A protein surface that mixes greasy side chains with charges of both signs poses an awkward problem: a binder must cover the nonpolar parts without stranding a charge or a hydrogen-bonding group away from water. The surface here belongs to a small monomeric GTPase from the fungal family Mycenaceae, and the binder is a nanobody. All structures are computed, and each change in binding is a model's estimate for that variant, not a measurement.

Target sequence: MSSDTLVTNDRDAWTIALVGAPGVGKTRFISRFVLDDFEGLLESSTIKQGFSRQLLVDGQITIVTLLDVYPGTNDVDVEETLLRDADAFILMYSTTSPYSLQDVVAHTRAVRRACGHDPLLSLVANQCDRPAQDQEVSRVEGAALARELDCVFAEASAKTGAGVQDIARDLVRRLRARKQQSGGTKPGRRVWGYLTRR

Starting nanobody: QVQLVESGGGLVQAGGSLRLSCAASGFTISEAIVYWYRQAPGKEREWVAAISRSGTKMRYADSVKGRFTISRDNAKNTVYLQMNSLKPEDTAVYYCNVLLMGEDGGLEEYWGQGTQVTVSA

In silico complex, binder last:
């Protein structure tokens, strides 16, 4: 059966926000997500900070939009709106930057405050492909923080693509499981808020 | 400088065939997802076909499935659209479109100028 005849279902469309310090690799992560597997949506958006694609998870098609929640914007209210409307979150740091790991605590608090509920989170260590001499945050340190923050931990390389699709698939599985238990989530919310001018 | 040049369009009778080419310069075609779109007069541009970066996955709009085939020749840095069993409804300007990763890691999108296909009854 062709997946090209996908019937869009509000329960089967998710927005995942990438939150992290500048330079940890959010832009390249999104690009890898879009470029390395095109079972997602065949249409691309030229919107500034996010792309939607179809993803096959456990035999079922879903629509996933990744948003780069840009920490450098001057409009805090827009940032909080984007965080409130996302279904799940990737908290990203770079294994080459201890400062980016420190920022994760503040980012986690901001996400939890904006959502007003217990959000689905993954802590993602990016740039694990870099040479050992450039590594300044160990896997053990990252995993320990994930446990402290009650997040699922994952490693990725936006440069090579390692882990990128698996992280997205895992979040979809967790979102589907939560929806089954609660009988509903935030389907069809404005995931294209990036199209509005600032 | 990225450029895409489409060719191979023309006038053809219904039931006929055409092969469109999209020649790329300024990047390696296998680094991009390549799309074909078309736009008939007075209508919105619509997606027709796509080929993945690996070249192993191809997708088609329902309106052309079974009649059109997308392919790629990496040595010539060129993507093709073989169009068989053409119908008057296939009359449009056909565009190639690429999505690739730029040097800063962001997605970049490029369009060709288009090539006219006219299918007469």

Numbering runs sequentially along each chain, without an antibody scheme. At the start, the binder's Ile33, Arg53, Met101 and Leu107 gather around Leu35 in a target helix. Binder Tyr35 and Trp47 rest against Leu42 in an acidic target loop, where Asp36 and Glu39 pair with binder Arg53 and Lys57, respectively. Each round mutates the best design so far, the parent sequence.

Round 1 is S52E/T56H/G105D. Ser52 and Thr56 in CDR2 have no lasting target contact, while Gly105 in CDR3 hydrogen-bonds through its backbone to target Ser31. Predicted binding is improved, and the variant becomes the parent sequence. Asp105 keeps that bond and adds a salt bridge to target Arg28. Glu52 lies against target Asp37 and Phe38 and bonds to the Phe38 backbone, though it puts two negative charges close together. His56 stays unengaged. The salt bridge is a plausible source of the gain, but the three mutations cannot be separated.

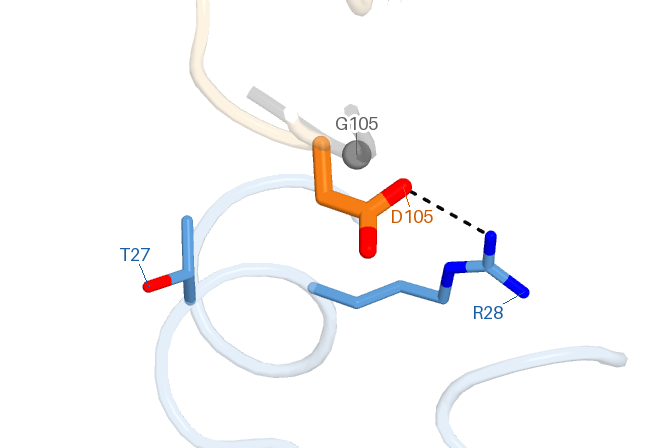
G105D beside target Thr27 and Arg28, with the old side chain gray, the new one orange and target residues blue. In every panel, a dashed line is a polar contact in that particular model; the text follows the consensus of the predictions, so the two can differ.

Round 2 is Y35Q/E52N. Tyr35 in CDR1 rests on target Leu42, and Glu52 sits by target Asp37 and Phe38. The variant is predicted to bind about equally, so the parent sequence stays. Gln35 only grazes Leu42, and Asn52 keeps contact with Phe38 but loses the hydrogen bond. Binder Ala50 also reaches Phe38, while binder Lys57 and Arg59 pair with target Glu39. These gains and the relief of charge repulsion may offset the losses.

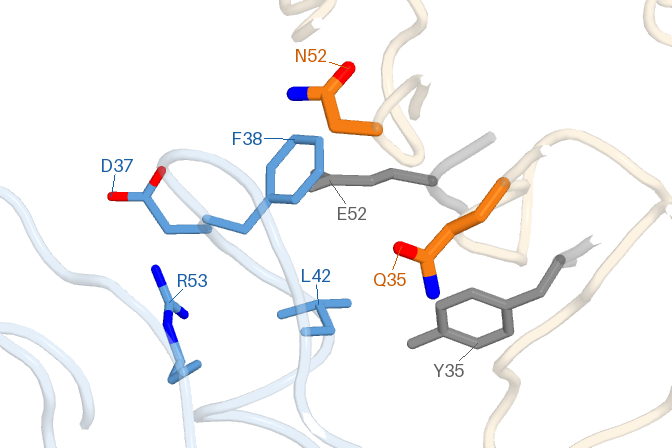
E52N and Y35Q with target Asp37, Phe38, Leu42 and Arg53.

Round 3 is H56T/R59G, both in CDR2. His56 has no stable partner, and Arg59 hydrogen-bonds to the backbone of target Phe38. The modelled association is favored over that of the parent sequence, and both mutations are kept. The restored Thr56 brushes target Asp37, and Gly59 brushes target Leu42. Binder Glu52 leaves Phe38, and binder Met101 leaves target Arg32. The contacts do not explain the gain, although removing a long side chain might let the target loop settle differently.

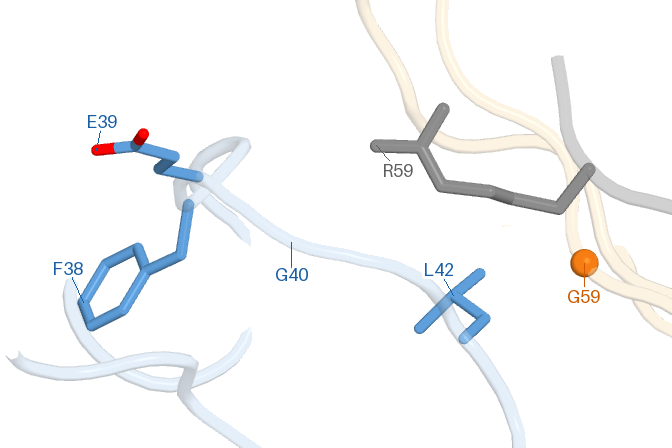
R59G with target Phe38, Glu39, Gly40 and Leu42.

Round 4 is Y35Q alone. In the current parent sequence, Tyr35 leans against target Lys48. The prediction is a regression, and the mutation is dropped. Gln35 makes only glancing contact with target Ser44, so the ring's packing appears to be surrendered for little in return.

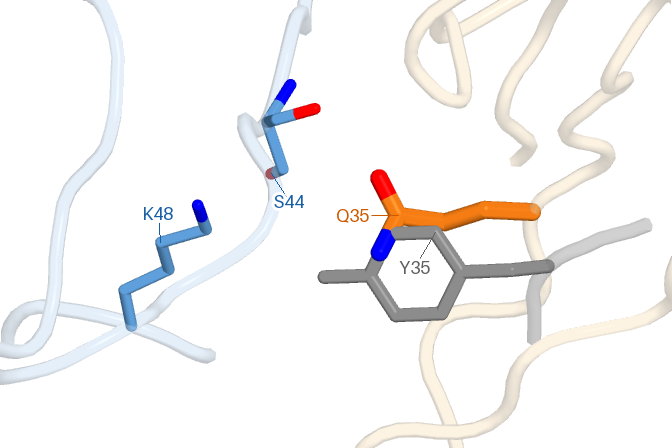
Y35Q with target Ser44 and Lys48.

Round 5 is G59E/D105N. Gly59 skims target Leu42, while Asp105 pairs with target Arg28 and bonds through its backbone to target Ser31. The modelled interface is plausibly much less stable, and the parent sequence stands. The binder shifts position. Asn105 still meets Arg28 and Ser31 but cannot form the salt bridge, and Glu59 presses against Leu42. Binder Glu52 also loses a salt bridge to the target's Arg53. Neutralizing position 105 and bringing a carboxylate to an acidic loop could each be costly.

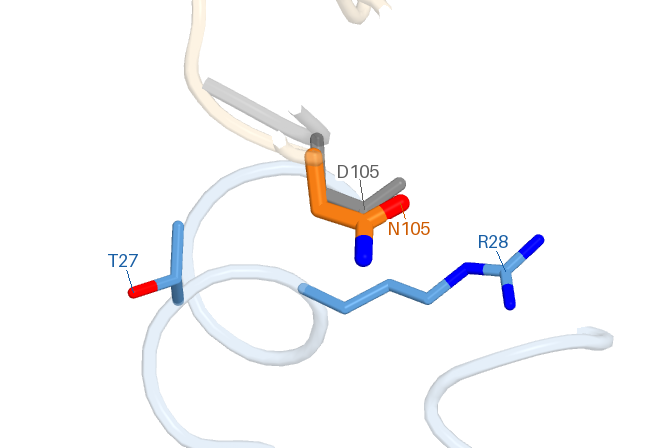
D105N with target Thr27 and Arg28.

Round 6 is Y35Q/E52N, now with Thr56 and Gly59 in place. Tyr35 contacts target Lys48. Glu52 touches target Leu42 and pairs with the target's Arg53, but also crowds the like-charged target Asp37. Binding is predicted to improve, and this becomes the parent sequence. Asn52 hydrogen-bonds to Asp37, and Gln35 to the backbone of target Ser44. The binder's framework Tyr37 now lies against target Glu43 and bonds to it, while binder Ala50 meets target Leu41. An amide can donate a hydrogen bond where a carboxylate was repelled, which may help the loop seat. Context matters: this pair was neutral in round 2, and Y35Q alone was unfavorable in round 4.

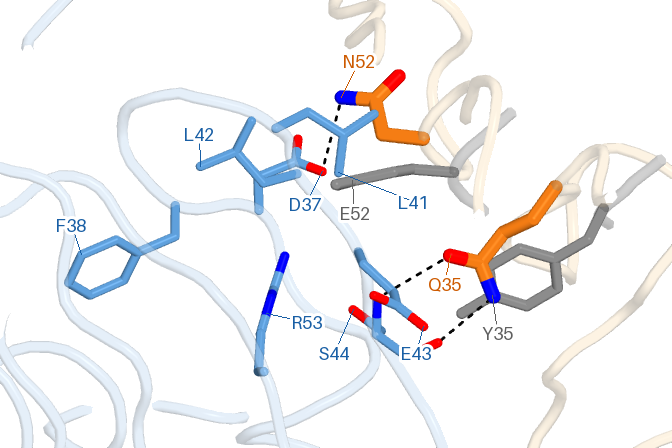
E52N and Y35Q with target Asp37, Leu41, Glu43, Ser44 and their neighbors.

Round 7 is A50F/D105W. Ala50 in CDR2 sits against target Leu41, and Asp105 holds the salt bridge to target Arg28. The variant is expected to bind far worse and is discarded. The pose moves, with Phe50 lying along target Phe38, Glu39 and Gly40. Trp105 retains contact with Arg28 and the backbone bond to target Ser31, but has no charge to pair. Binder Gln35 and Tyr37 lose their bonds to target Ser44 and Glu43, and binder Trp47 leaves target Leu42. Added bulk at position 50 may displace the loop, though the lost salt bridge could matter too.

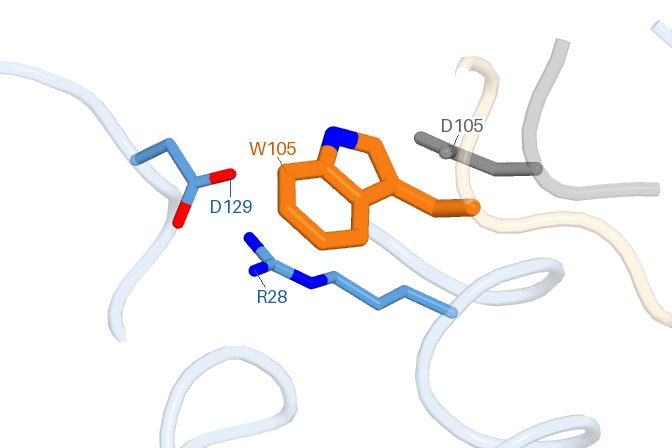
D105W with target Arg28 and Asp129.

Round 8 is L107I. Leu107 in CDR3 nestles among target Ser31, Val34, Leu35 and Phe51, with a backbone hydrogen bond to Ser31. The computed association is favored over that of the parent sequence, and Ile107 is carried forward. Its partners are the same, so the contacts offer no explanation. Branching nearer the backbone may fit this nonpolar patch more closely or steady CDR3.

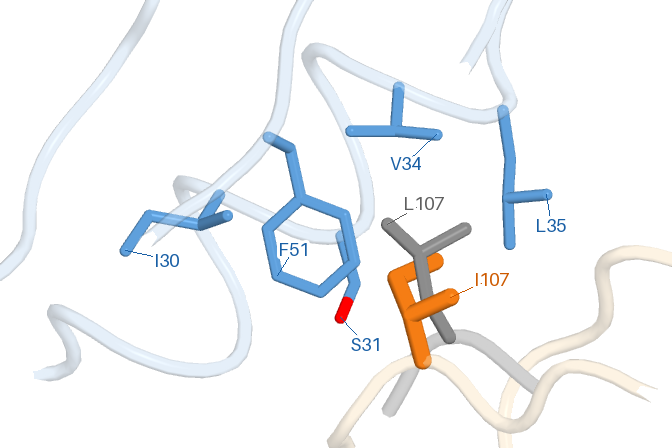
L107I with target Ile30, Ser31, Val34, Leu35 and Phe51.

Round 9 is I33W/Q35G, both in CDR1. Ile33 rests on target Leu35, and Gln35 bonds to the backbone of target Ser44. The prediction is a large regression, leaving the parent sequence unchanged. Trp33 contacts target Leu42 instead, and Gly35 holds nothing. Binder Tyr37 loses its hold on target Glu43 and Ser44. New contacts form elsewhere, including binder Lys57 against target Phe38, but apparently cannot replace the polar network.

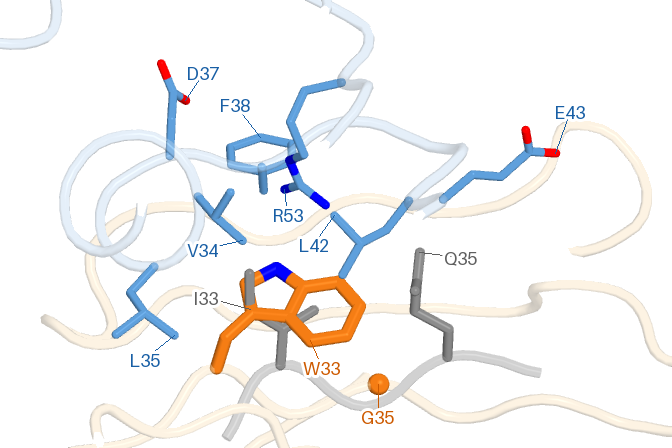
I33W and Q35G with target Leu35, Leu42, Glu43 and their neighbors.

Round 10 is N52F. Asn52 hydrogen-bonds to target Asp37 and touches target Leu41. The predicted interface is plausibly far less stable, and Asn52 stays. Phe52 reaches the target's Leu41, Ser45, Ile47 and Arg53, and the binder moves. Binder Ser54 takes over bonding to Asp37, but binder Gln35 and Tyr37 lose their bonds to target Ser44 and Glu43. This single mutation suggests that a large ring here finds its packing at the expense of the surrounding hydrogen bonds.

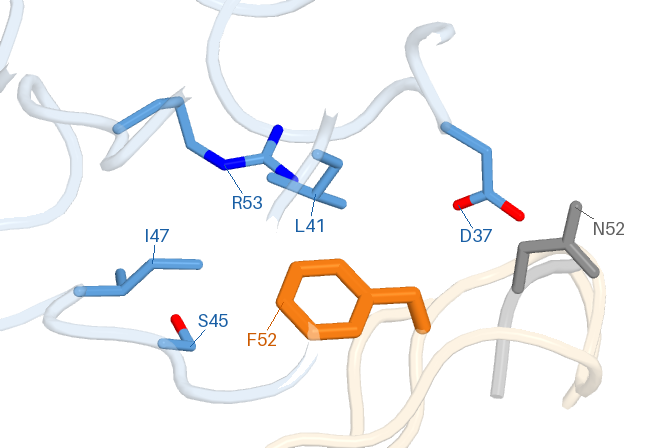
N52F with target Asp37, Leu41, Ser45, Ile47 and Arg53.

Round 11 is A50R/I107S. Ala50 touches target Leu41, and Ile107 covers the patch formed by target Ser31, Val34, Leu35 and Phe51. Predicted binding is severely impaired, and neither mutation is kept. The model cannot place this variant reliably, so its contacts are unknown. Serine would cover little of the nonpolar patch, and arginine may be too large for the space beside Leu41.

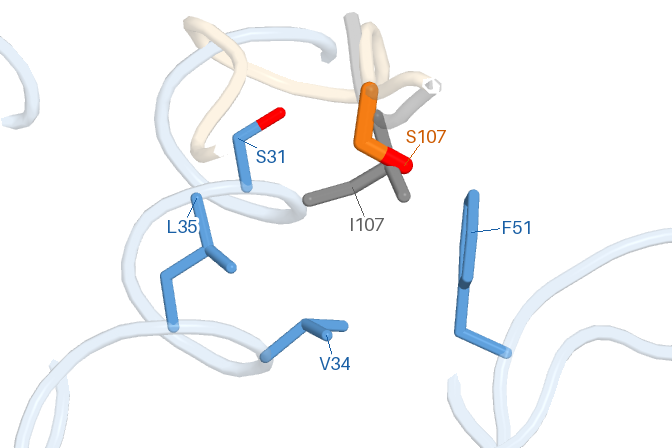
I107S laid onto the parent sequence's pose, with target Ser31, Val34, Leu35 and Phe51.

Round 12 is S54K/E109T. Ser54 in CDR2 grazes target Asp37, while Glu109 in CDR3 lies against target Thr46 and hydrogen-bonds to it. The variant is predicted to bind much worse, so the parent sequence holds. Lys54 forms no salt bridge with Asp37, and the shorter Thr109 keeps the hydrogen bond but loses the packing. Binder Asn52 draws against Asp37. These modest changes do not account for so large a drop.

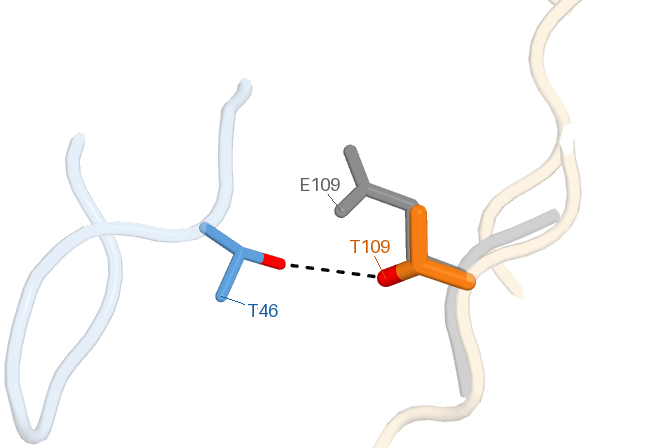
E109T with target Thr46.

Round 13 is I33L/L100V. Ile33 sits against target Leu35, which Leu100 in CDR3 only brushes. The modelled association is strongly disfavored relative to the parent sequence, which is retained. Leu33 touches target Val34, Leu35, Leu41 and Ser44 only lightly, and Val100 stays marginal. Binder Tyr37 loses its bond to the Ser44 backbone. Isoleucine's shape may matter at position 33, although Val100 could also alter how CDR3 folds.

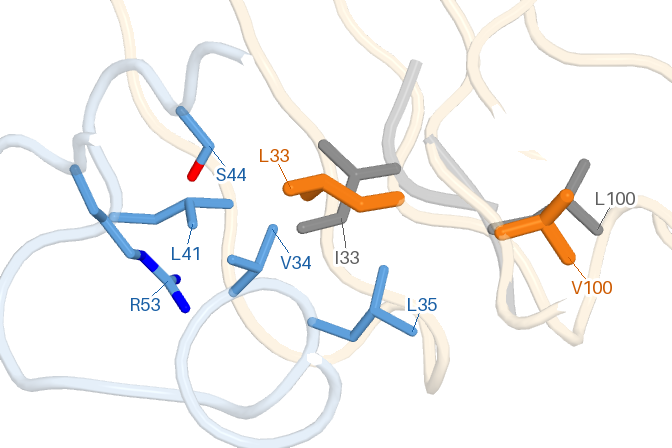
I33L and L100V with the target's Val34, Leu35, Leu41, Ser44 and Arg53.

Round 14 is Q35F/L99E. Gln35 bonds to the backbone of target Ser44, and Leu99 in CDR3 rests on the same residue. The computed result is a steep regression, and both mutations are dropped. The binder is repositioned, with Phe35 against target Ile47 and Lys48, and Glu99 touching Lys48 and pairing with target Arg197. Binder Ile33, Trp47 and Ala50 come away from target Leu35, Leu42 and Leu41, respectively. The new salt bridge seems poor compensation for that nonpolar packing and the Ser44 bond.

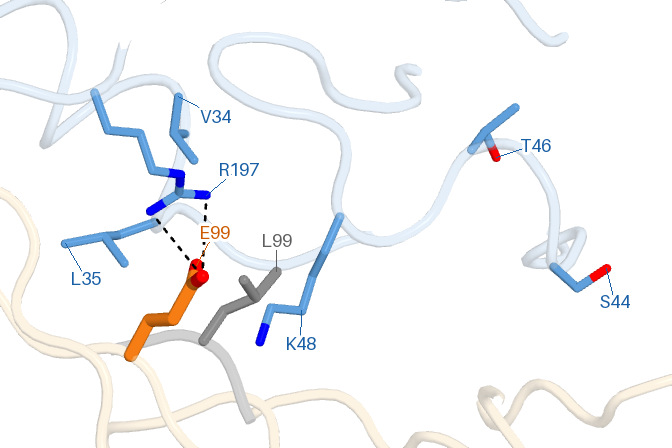
L99E with target Ser44, Thr46, Lys48, Arg197 and their neighbors.

Round 15 is A50P/G106S. Ala50 contacts target Leu41, and Gly106 in CDR3 skims target Thr27 and Ser31. The modelled interface is plausibly much less stable, and the parent sequence remains. Pro50 has no persistent target contact, Ser106 adds nothing new, and binder Tyr37 loses its bond to the backbone of target Ser44. Proline may distort the binder's strand, or serine may restrict a turn that needs glycine.

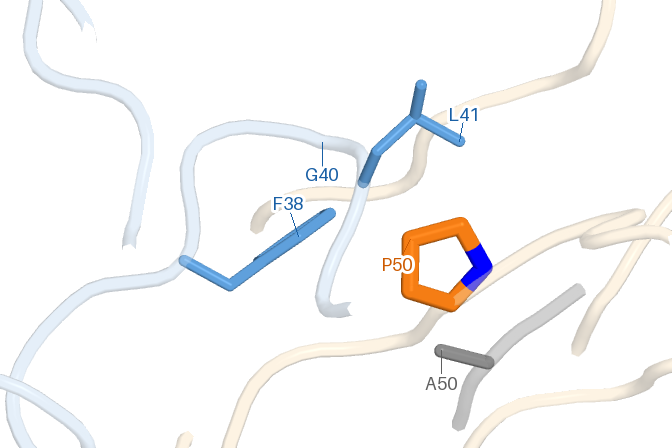
A50P with target Phe38, Gly40 and Leu41.

The best design overall comes from round 8 and carries Y35Q/S52N/R59G/G105D/L107I. It is predicted to bind far better than the starting nanobody, and the model is confident in its interface.

Final nanobody: QVQLVESGGGLVQAGGSLRLSCAASGFTISEAIVQWYRQAPGKEREWVAAINRSGTKMGYADSVKGRFTISRDNAKNTVYLQMNSLKPEDTAVYYCNVLLMGEDDGIEEYWGQGTQVTVSA

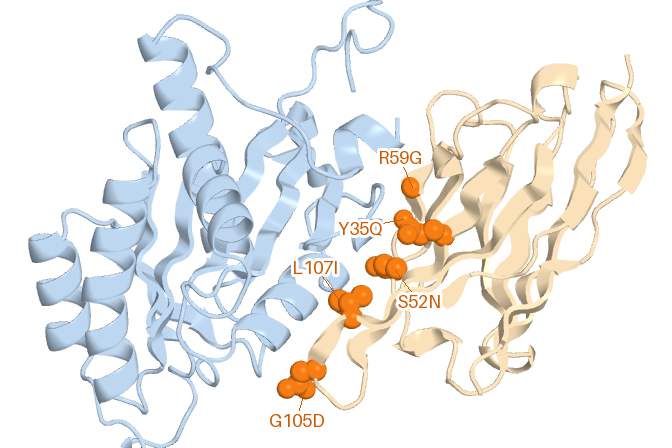
The final complex, with the target pale blue, the binder pale orange and side chains that differ from the start as orange spheres.

Against the target helix, the predictions favor nonpolar side chains with charged ones at the edges. Binder Ile107 covers target Val34, Leu35 and Phe51, and binder Ile33 and Met101 add packing on Leu35. Binder Asp105 pairs with target Arg28, and the backbones of binder positions 105 and 107 bond to target Ser31.

Along the acidic loop and adjoining strand, they favor neutral hydrogen-bond donors: binder Asn52 for target Asp37, Gln35 for the Ser44 backbone, and Tyr37 for both Glu43 and Ser44. Binder Ala50 and Trp47 meet target Leu41 and Leu42, with glycine leaving room at binder position 59. Binder Arg53 pairs with target Asp36, and binder Leu99 and Glu109 rest on target Ser44 and Thr46.

The predictions disfavor an aromatic ring at binder position 52. Less certainly, because these mutations came in pairs, they disfavor replacing binder Ala50 or Ile33, removing the charge at 105, or making 107 small and polar. Most of the large predicted losses break hydrogen bonds to target Glu43 or Ser44, and new contacts elsewhere do not make up for them.